# Mutating a nanobody against a Mucorineae bromo domain-containing protein

The target is a bromo domain-containing protein from Mucorineae, possibly a single domain of it.

Target sequence: MGQLRKRCAAFLDIVQEDIYPLYYKIIKKPICMRDIKKRIYSGYYKSIEEFQSDFHLMFENAKAFNEESSTVYKDAEGLKVIQNYNTKK

Starting nanobody (VHH), numbered sequentially like the target: QVQLQESGGGLVQAGGSLRLSCAASGSISGFNPGGWYRQAPGKQRELVAAIGARGITYYANSVKGRFTISRDNAANTVYLQMNSLKPEDTAVYYCNVALFRSLSNIPAYWGQGTQVTVSS

Predicted structure:
């Protein structure tokens, strides 16, 4: 359980568009952990499926932007496995 | 260490074509996403085209349909094919490659720039 927070560090915050516009031109729906946390606290999610969808979007963005060999790609794959395990019924 | 070497710029008549190359060298293989920026005299640097993993691309509206970005991962090289060039495309073109450490920490490498001059 504490390992999820440490593996999430690469996704906690997102660089602003004015600082790095290339990312925002490639990634159409940018999202980070802080965005998801804000949505949780505001009651944005109506179902667990909507919540899972945002996590999956965040992981897919990392895979769309970064090569398979990169640390961020590998972190996204690892978090995806943990998230699927923790959400099975 | 990553170093970027641009080439392919020069003087060309309006309607002509140029192909810019950005070769990466150093101790790494495989690249993070890359792009081409340009800066015309008296203007701010603007992103012209970008390519991410899996070949996802972006083009500025001013060049869409005329420019094509591509990548040869085996050669560690990013290309910009520029067709139907206009005098408005005159600028110094810069290659950029991002080292993506995290969503909040994306250091980037820049080339020295290559001049493209399109005469009418």
């Amino acid at each position: 359980m504490g390992q999820l927070r440490k593996r999430c560090a690469a996704f906690l915050d997102i660089v602003q568009e004015d600082i790095y516009p290339l990312y925002y031109k490639i990634i159409k729906k940018p999202i980070c952990m802080r965005d998801i946390k804000k949505r949780i606290y505001s009651g944005y999610y109506k179902s667990i499926e909507e919540f899972q969808s945002d996590f999956h979007l965040m992981f897919e963005n990392a895979k769309a932007f970064n090569e398979e060999s990169s640390t961020v790609y590998k972190d996204a794959e690892g978090l995806k496995v943990i998230q699927n395990y923790n959400t099975k019924k | 260490q990553v170093q970027l070497q641009e080439s392919g710029g020069g003087l060309v008549q309006a309607g002509g074509s140029l192909r810019l190359s950005c070769a990466a060298s150093g101790s790494i293989s495989g690249f993070n996403p890359g792009g081409w920026y340009r800066q015309a005299p008296g203007k701010q640097r603007e992103l012209v085209a970008a390519i991410g993993a899996r070949g996802i691309t972006y083009y500025a509206n001013s060049v869409k349909g005329r420019f094509t970005i591509s990548r040869d991962n085996a050669a560690n090289t990013v290309y910009l094919q520029m067709n139907s060039l206009k005098p408005e495309d005159t600028a110094v073109y810069y290659c950029n490659v991002a080292l993506f450490r995290s969503l909040s920490n994306i250091p980037a490498y820049w080339g020295q720039g290559t001049q493209v001059t399109v005469s009418s």

All structures and effects on binding here are computed predictions, and none has been measured.

## Design 1: Y58W

With Y58W, the predicted hold of the binder on the target is essentially unchanged. The starting nanobody has no reliable placement on the target, so its CDR2 tyrosine has no contacts to compare. The new tryptophan lies against target K25, but this brings no clear advantage. The mutation is set aside, and the starting sequence remains the parent, the design on which the next mutation is made.

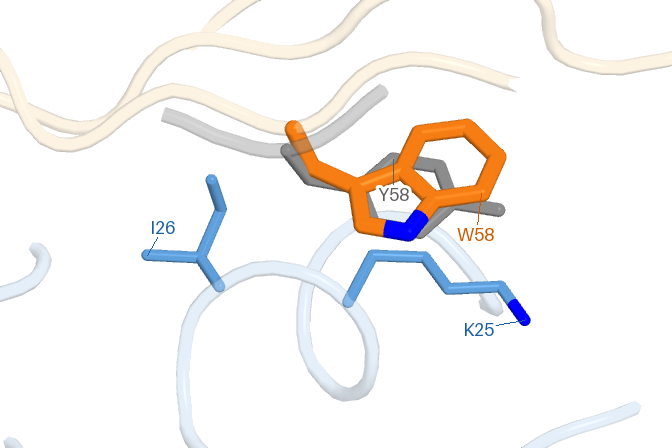
Binder Y58W beside target K25 and I26, with the old side chain in gray, the new one in orange and the target residues in blue. The close-ups each come from a single predicted structure, whose polar contacts are dashed; a bond that most other predictions lack is treated as absent in the text.

## Design 2: A108Q

The short version for A108Q: likely better binding. Where the parent has no settled pose, this design places CDR3 residue Q108 against target Y20, with a hydrogen bond to the backbone of target I19. Glutamine reaches farther than alanine and ends in an amide that can pair with exposed main chain, which plausibly helps fix the loop in place. A108Q is carried forward.

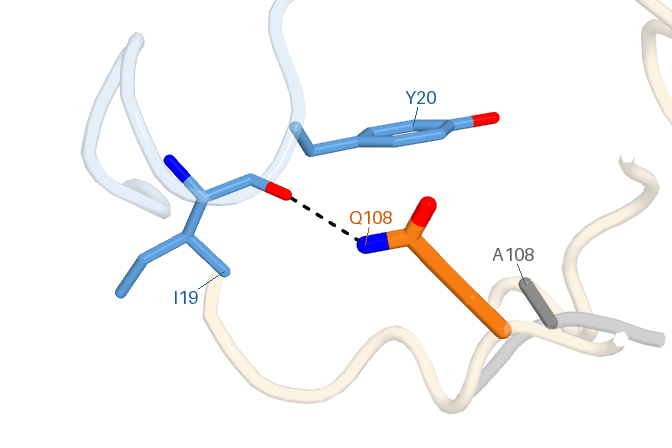
Binder A108Q with target I19 and Y20.

## Design 3: P33T/F100K

With P33T/F100K, this binder is predicted to grip the target far worse. In the parent, P33 of CDR1 rests on target L22 and F65, while F100 of CDR3 sits among target Y23, F65, N66 and V72. The double mutant can no longer be placed with confidence.

Both original residues meet a largely nonpolar surface, where a hydroxyl or a lysine charge would probably be costly to bury. This design alone cannot divide the loss between the mutations, and neither is kept.

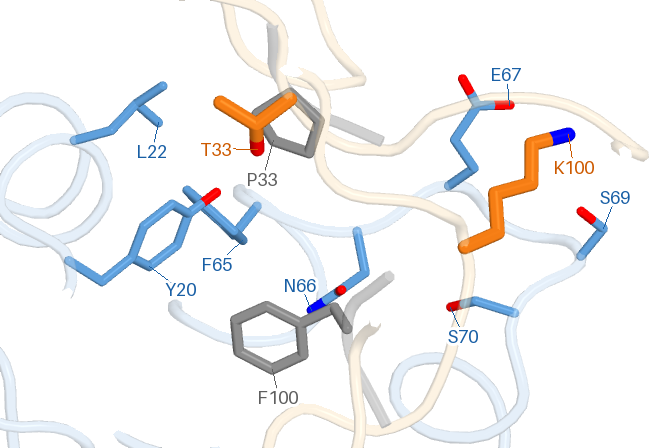
Binder F100K and P33T, laid onto the parent's pose, with target residues including L22, F65 and N66.

## Design 4: P33K

In the P33K variant, predicted recognition of the target is far poorer than in the parent. The proline's packing against target L22 and F65 gives way to an uncertain pose, even with binder F100 intact. Position 33 therefore matters in its own right. Proline offers a compact nonpolar ring and restrains the backbone, and either property could be what lysine, like threonine before it, fails to supply. P33 stays.

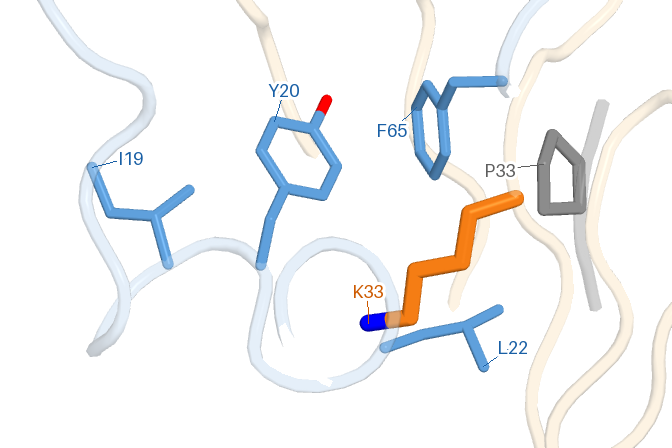
Binder P33K with target I19, Y20, L22 and F65.

## Design 5: Y58D

Following Y58D, the modelled complex with the target is less stable. The aspartate still touches target K25, as the tyrosine does, but no salt bridge appears despite the opposite charges. Elsewhere, binder S104 loses its contact with target I14. A likely reading is that the long hydrocarbon stem of the lysine is better served by a broad ring than by a short carboxylate. The parent is retained.

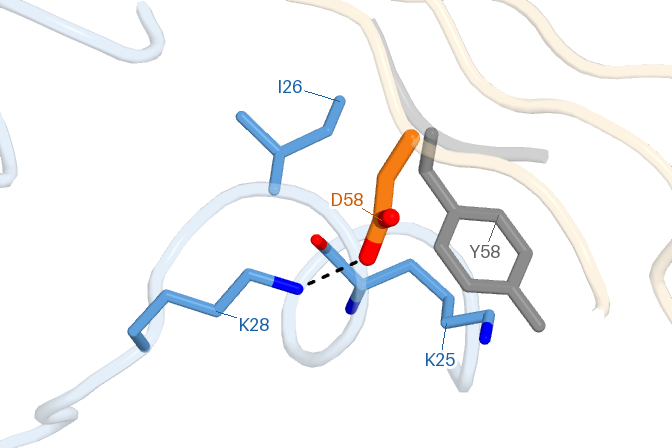
Binder Y58D with target K25, I26 and K28.

## Design 6: I106F

With I106F, the predicted hold of the binder on the target loosens. Both isoleucine and phenylalanine at this CDR3 position lie against target V15 and Y20. Binder R54 picks up a contact with target K63, while binder S104 parts from target I14. The larger ring finds no new partner and may nudge the loop out of its preferred fit. I106 stays.

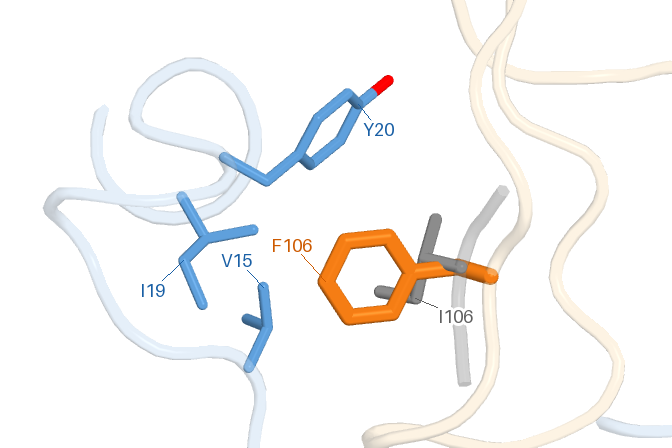
Binder I106F with target V15, I19 and Y20.

## Design 7: Y58W

The short version for Y58W, now on the A108Q parent: likely better binding. Tryptophan keeps the tyrosine's contact with target K25, and binder A53 gains a main-chain hydrogen bond to the backbone of target F65. The wider indole may cover the lysine stem more fully and help seat CDR2, a view consistent with the loss on going to aspartate.

The same mutation makes little difference in design 1, so its benefit seems to depend on a binder that already has a defined pose. The parent becomes Y58W/A108Q.

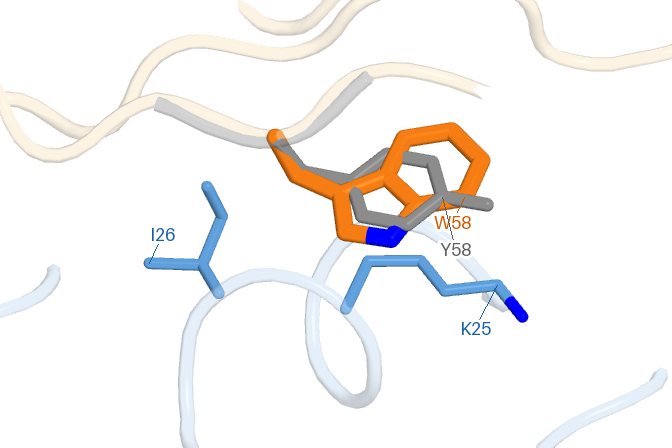
Binder Y58W with target K25 and I26.

## Design 8: N32D/L103T

With N32D/L103T, this binder is expected to grip the target far worse. N32 in CDR1 has no persistent partner in the parent. L103 in CDR3 is closely engaged: its backbone hydrogen bonds to the backbones of target A10 and V15, and it nestles among target F11, I14, Y23 and C32. The mutant has no dependable pose.

Threonine is shorter and more polar than leucine and would probably fill this hydrophobic site poorly. That makes L103T the likelier cause, although an effect of N32D cannot be excluded. Both are dropped.

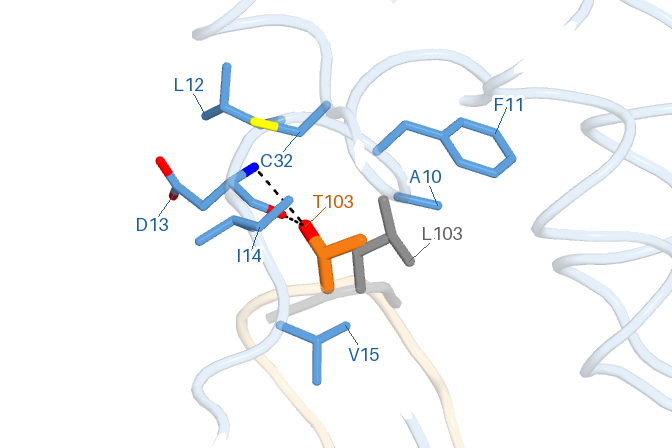
Binder L103T with target residues including A10, F11, I14, V15 and C32.

## Design 9: G35D/T57R

In the G35D/T57R variant, computed recognition of the target is far poorer than in the parent. Beforehand, G35 of CDR1 only grazes target L22, and T57 of CDR2 only grazes target I26. Afterwards, the binder's placement is unresolved.

Such slight contacts do not explain so large a loss. An aspartate may lack room where glycine sits, or put charge too near the target leucine, but the arginine could also contribute. Neither is kept.

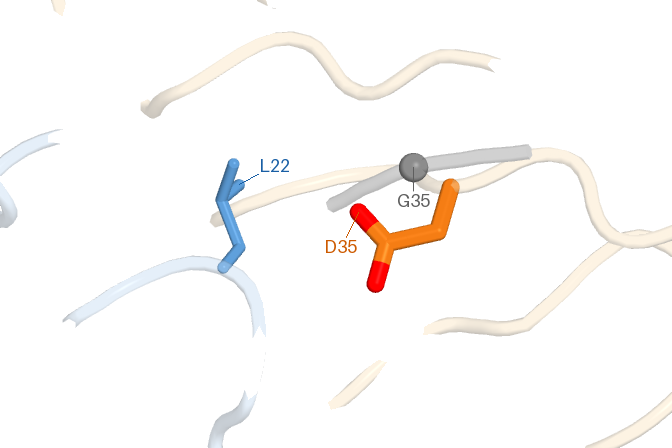
Binder G35D with target L22.

## Design 10: R101F

Following R101F, the complex with the target is predicted to be more stable. This CDR3 residue only brushes target V72, whether it is arginine or phenylalanine, and the contact changes appear in CDR2. Binder R54 gains hydrogen bonds to the backbones of target A64 and N66, and its own backbone bonds to target E67. Binder I56 loses its packing against target I26.

The benefit appears indirect, perhaps because replacing a flexible cation with an aromatic ring alters how the loops settle on the target. The parent becomes Y58W/R101F/A108Q.

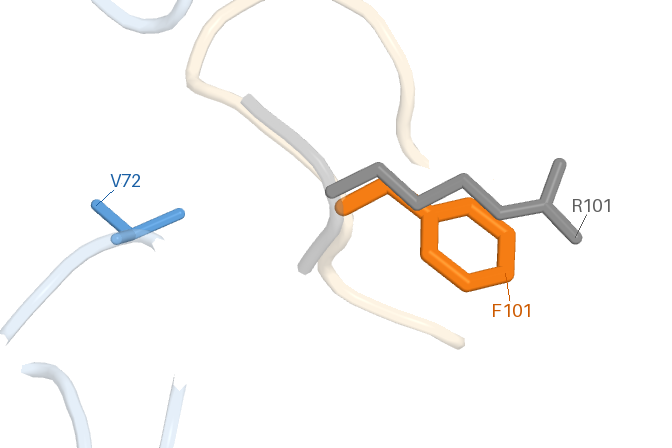
Binder R101F with target V72.

## Design 11: G30S

With G30S, the modelled hold of the binder on the target loosens sharply. G30 in CDR1 has no lasting target contact, and serine adds only a glancing one with target E67. Binder R54 loses its newly acquired hydrogen bonds to target A64, N66 and E67, while binder I56 returns to target I26.

This reverses the contact changes of design 10 and supports the idea that the R54 arrangement matters. Glycine may allow a loop shape that serine disfavors. G30 stays.

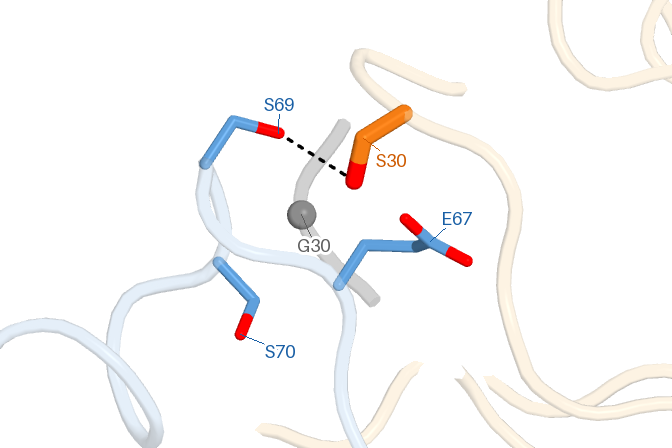
Binder G30S, with the parent laid onto the new pose, beside target E67, S69 and S70.

## Design 12: G34L

The short version for G34L: likely much worse binding. G34 in CDR1 makes only marginal contact with target L22, and the leucine variant has no well-defined pose. Pairing one leucine with another can look attractive, but a large side chain here may crowd the interface or distort the backbone next to binder P33. The glycine is retained.

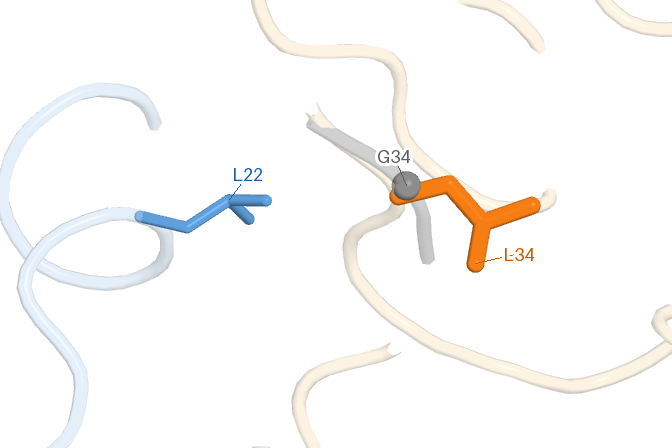
Binder G34L, laid onto the parent's pose, with target L22.

## Design 13: R54Y/A98G

With R54Y/A98G, this binder is predicted to grip the target far worse. In the parent, R54 of CDR2 hydrogen bonds to the backbones of target K63, A64 and N66, and bonds through its own backbone to target E67. A98 of CDR3 rests against target Y20. No reliable pose remains after the mutations.

Tyrosine cannot reproduce arginine's spread of hydrogen bond donors, while glycine removes a packing methyl group and makes the backbone more flexible. Either or both could be responsible, and neither is kept.

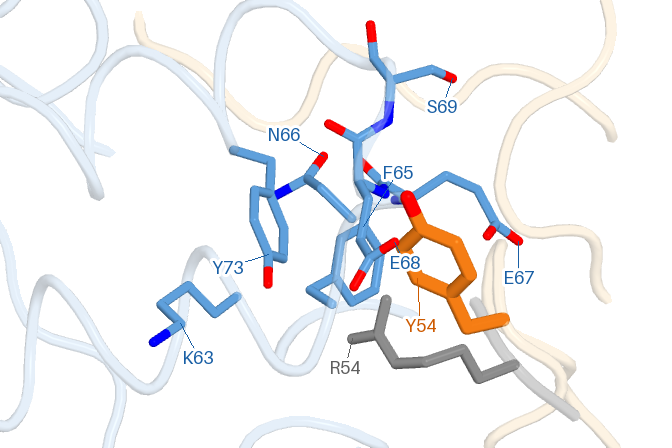
Binder R54Y, laid onto the parent's pose, with target residues including K63, F65, N66 and E67.

## Design 14: I56R/L99E

In the I56R/L99E variant, predicted recognition of the target is improved over the parent. I56 in CDR2 only skims target I26 and A64, whereas R56 lies along target I26 and hydrogen bonds to its backbone. Binder position 99 in CDR3 has no regular target partner as either leucine or glutamate.

Nearby contacts shift as well. Binder R54 gains packing against target N66 but loses its hydrogen bond to target A64, and binder A53 comes away from target N66 and E67. Arginine's long stem and polar tip offer a plausible reason for the gain, though neither mutation is tested alone. Both are carried forward.

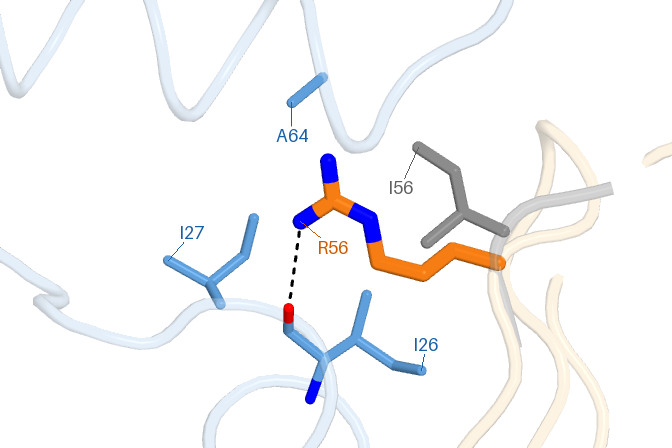
Binder I56R with target I26, I27 and A64.

## Design 15: R54L

Following R54L, the computed complex with the target is far less stable. The parent's arginine lies against target A64, F65 and N66 and hydrogen bonds to the N66 backbone. Leucine keeps only the A64 contact, and the return of binder A53 to target E67 does not compensate.

This single mutation isolates the importance of position 54. The end of this target helix seems to favor a long, flexible hydrogen bond donor, which neither leucine nor tyrosine provides. R54 stays.

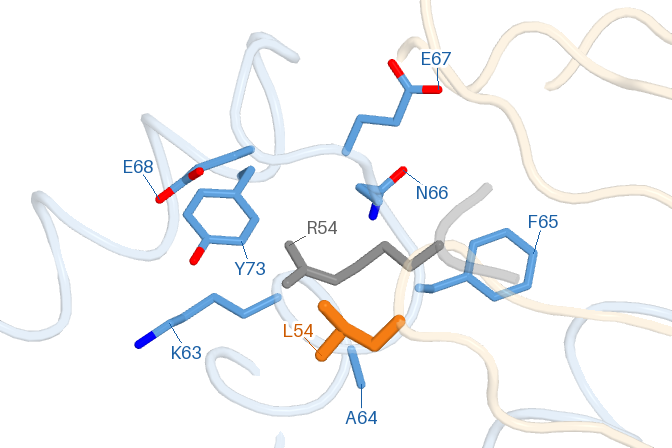
Binder R54L with target residues including A64, F65, N66 and E67.

## Design 16: G35F

With G35F, the predicted hold of the binder on the target loosens greatly. The faint contact between this CDR1 glycine and target L22 gives way to a complex with no trustworthy pose. Since designs carrying either an acidic or an aromatic residue here fare badly, limited room or a backbone need for glycine is a likelier explanation than charge alone. G35F is dropped.

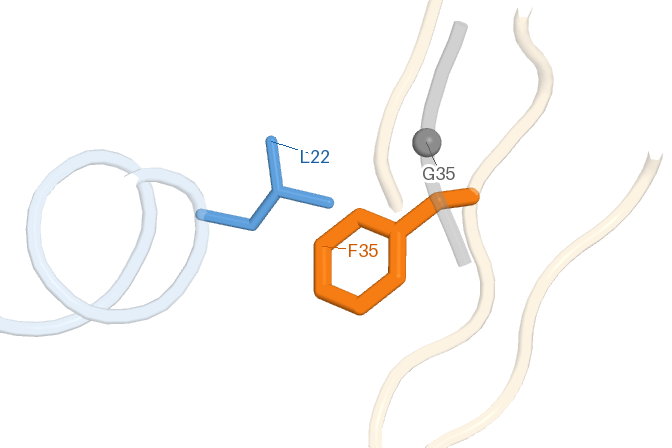
Binder G35F with target L22.

## The final design

The best design overall is design 14, which carries I56R/Y58W/L99E/R101F/A108Q. It is predicted to bind far better than the starting nanobody, although confidence in its modelled interface is only moderate.

Final sequence: QVQLQESGGGLVQAGGSLRLSCAASGSISGFNPGGWYRQAPGKQRELVAAIGARGRTWYANSVKGRFTISRDNAANTVYLQMNSLKPEDTAVYYCNVAEFFSLSNIPQYWGQGTQVTVSS

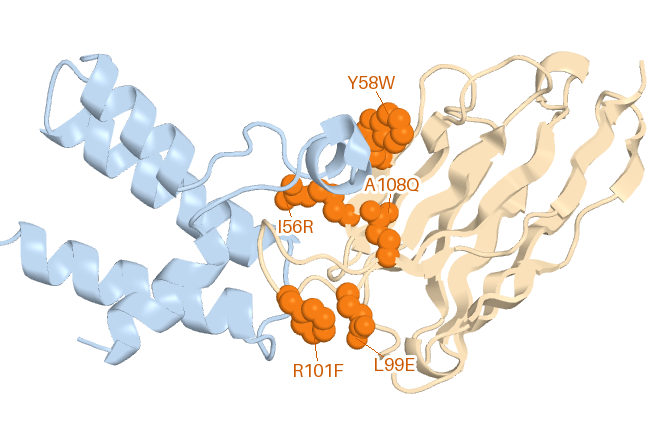
The whole final complex, with the target in pale blue, the binder in pale orange and the side chains that differ from the start as orange spheres.

## What this target wants from a binder

The predictions favor a closely fitted nonpolar core. In CDR3, L103 sits among target F11, I14, Y23 and C32, while aromatic F100 meets target Y23, F65 and V72, although both are tested only in double mutants. Isoleucine is preferred to phenylalanine at binder position 106, against target V15 and Y20. Binder P33 covers target L22 and F65, and the untested framework residues Y37 and L47 add contact around target P21.

Around that core, the predictions favor long polar side chains that reach the target's backbone: binder Q108 to target I19, binder R54 to target N66 and, introduced together with E99, binder R56 to target I26. A broad aromatic ring at binder position 58 suits target K25, and phenylalanine at binder position 101 appears to help indirectly.

The predictions argue against polar or charged replacements in the core, aspartate at binder position 58 and removal of R54. They also favor leaving the CDR1 glycines G30, G34 and G35 alone, since every replacement tried there comes with a large predicted loss despite how little they touch the target.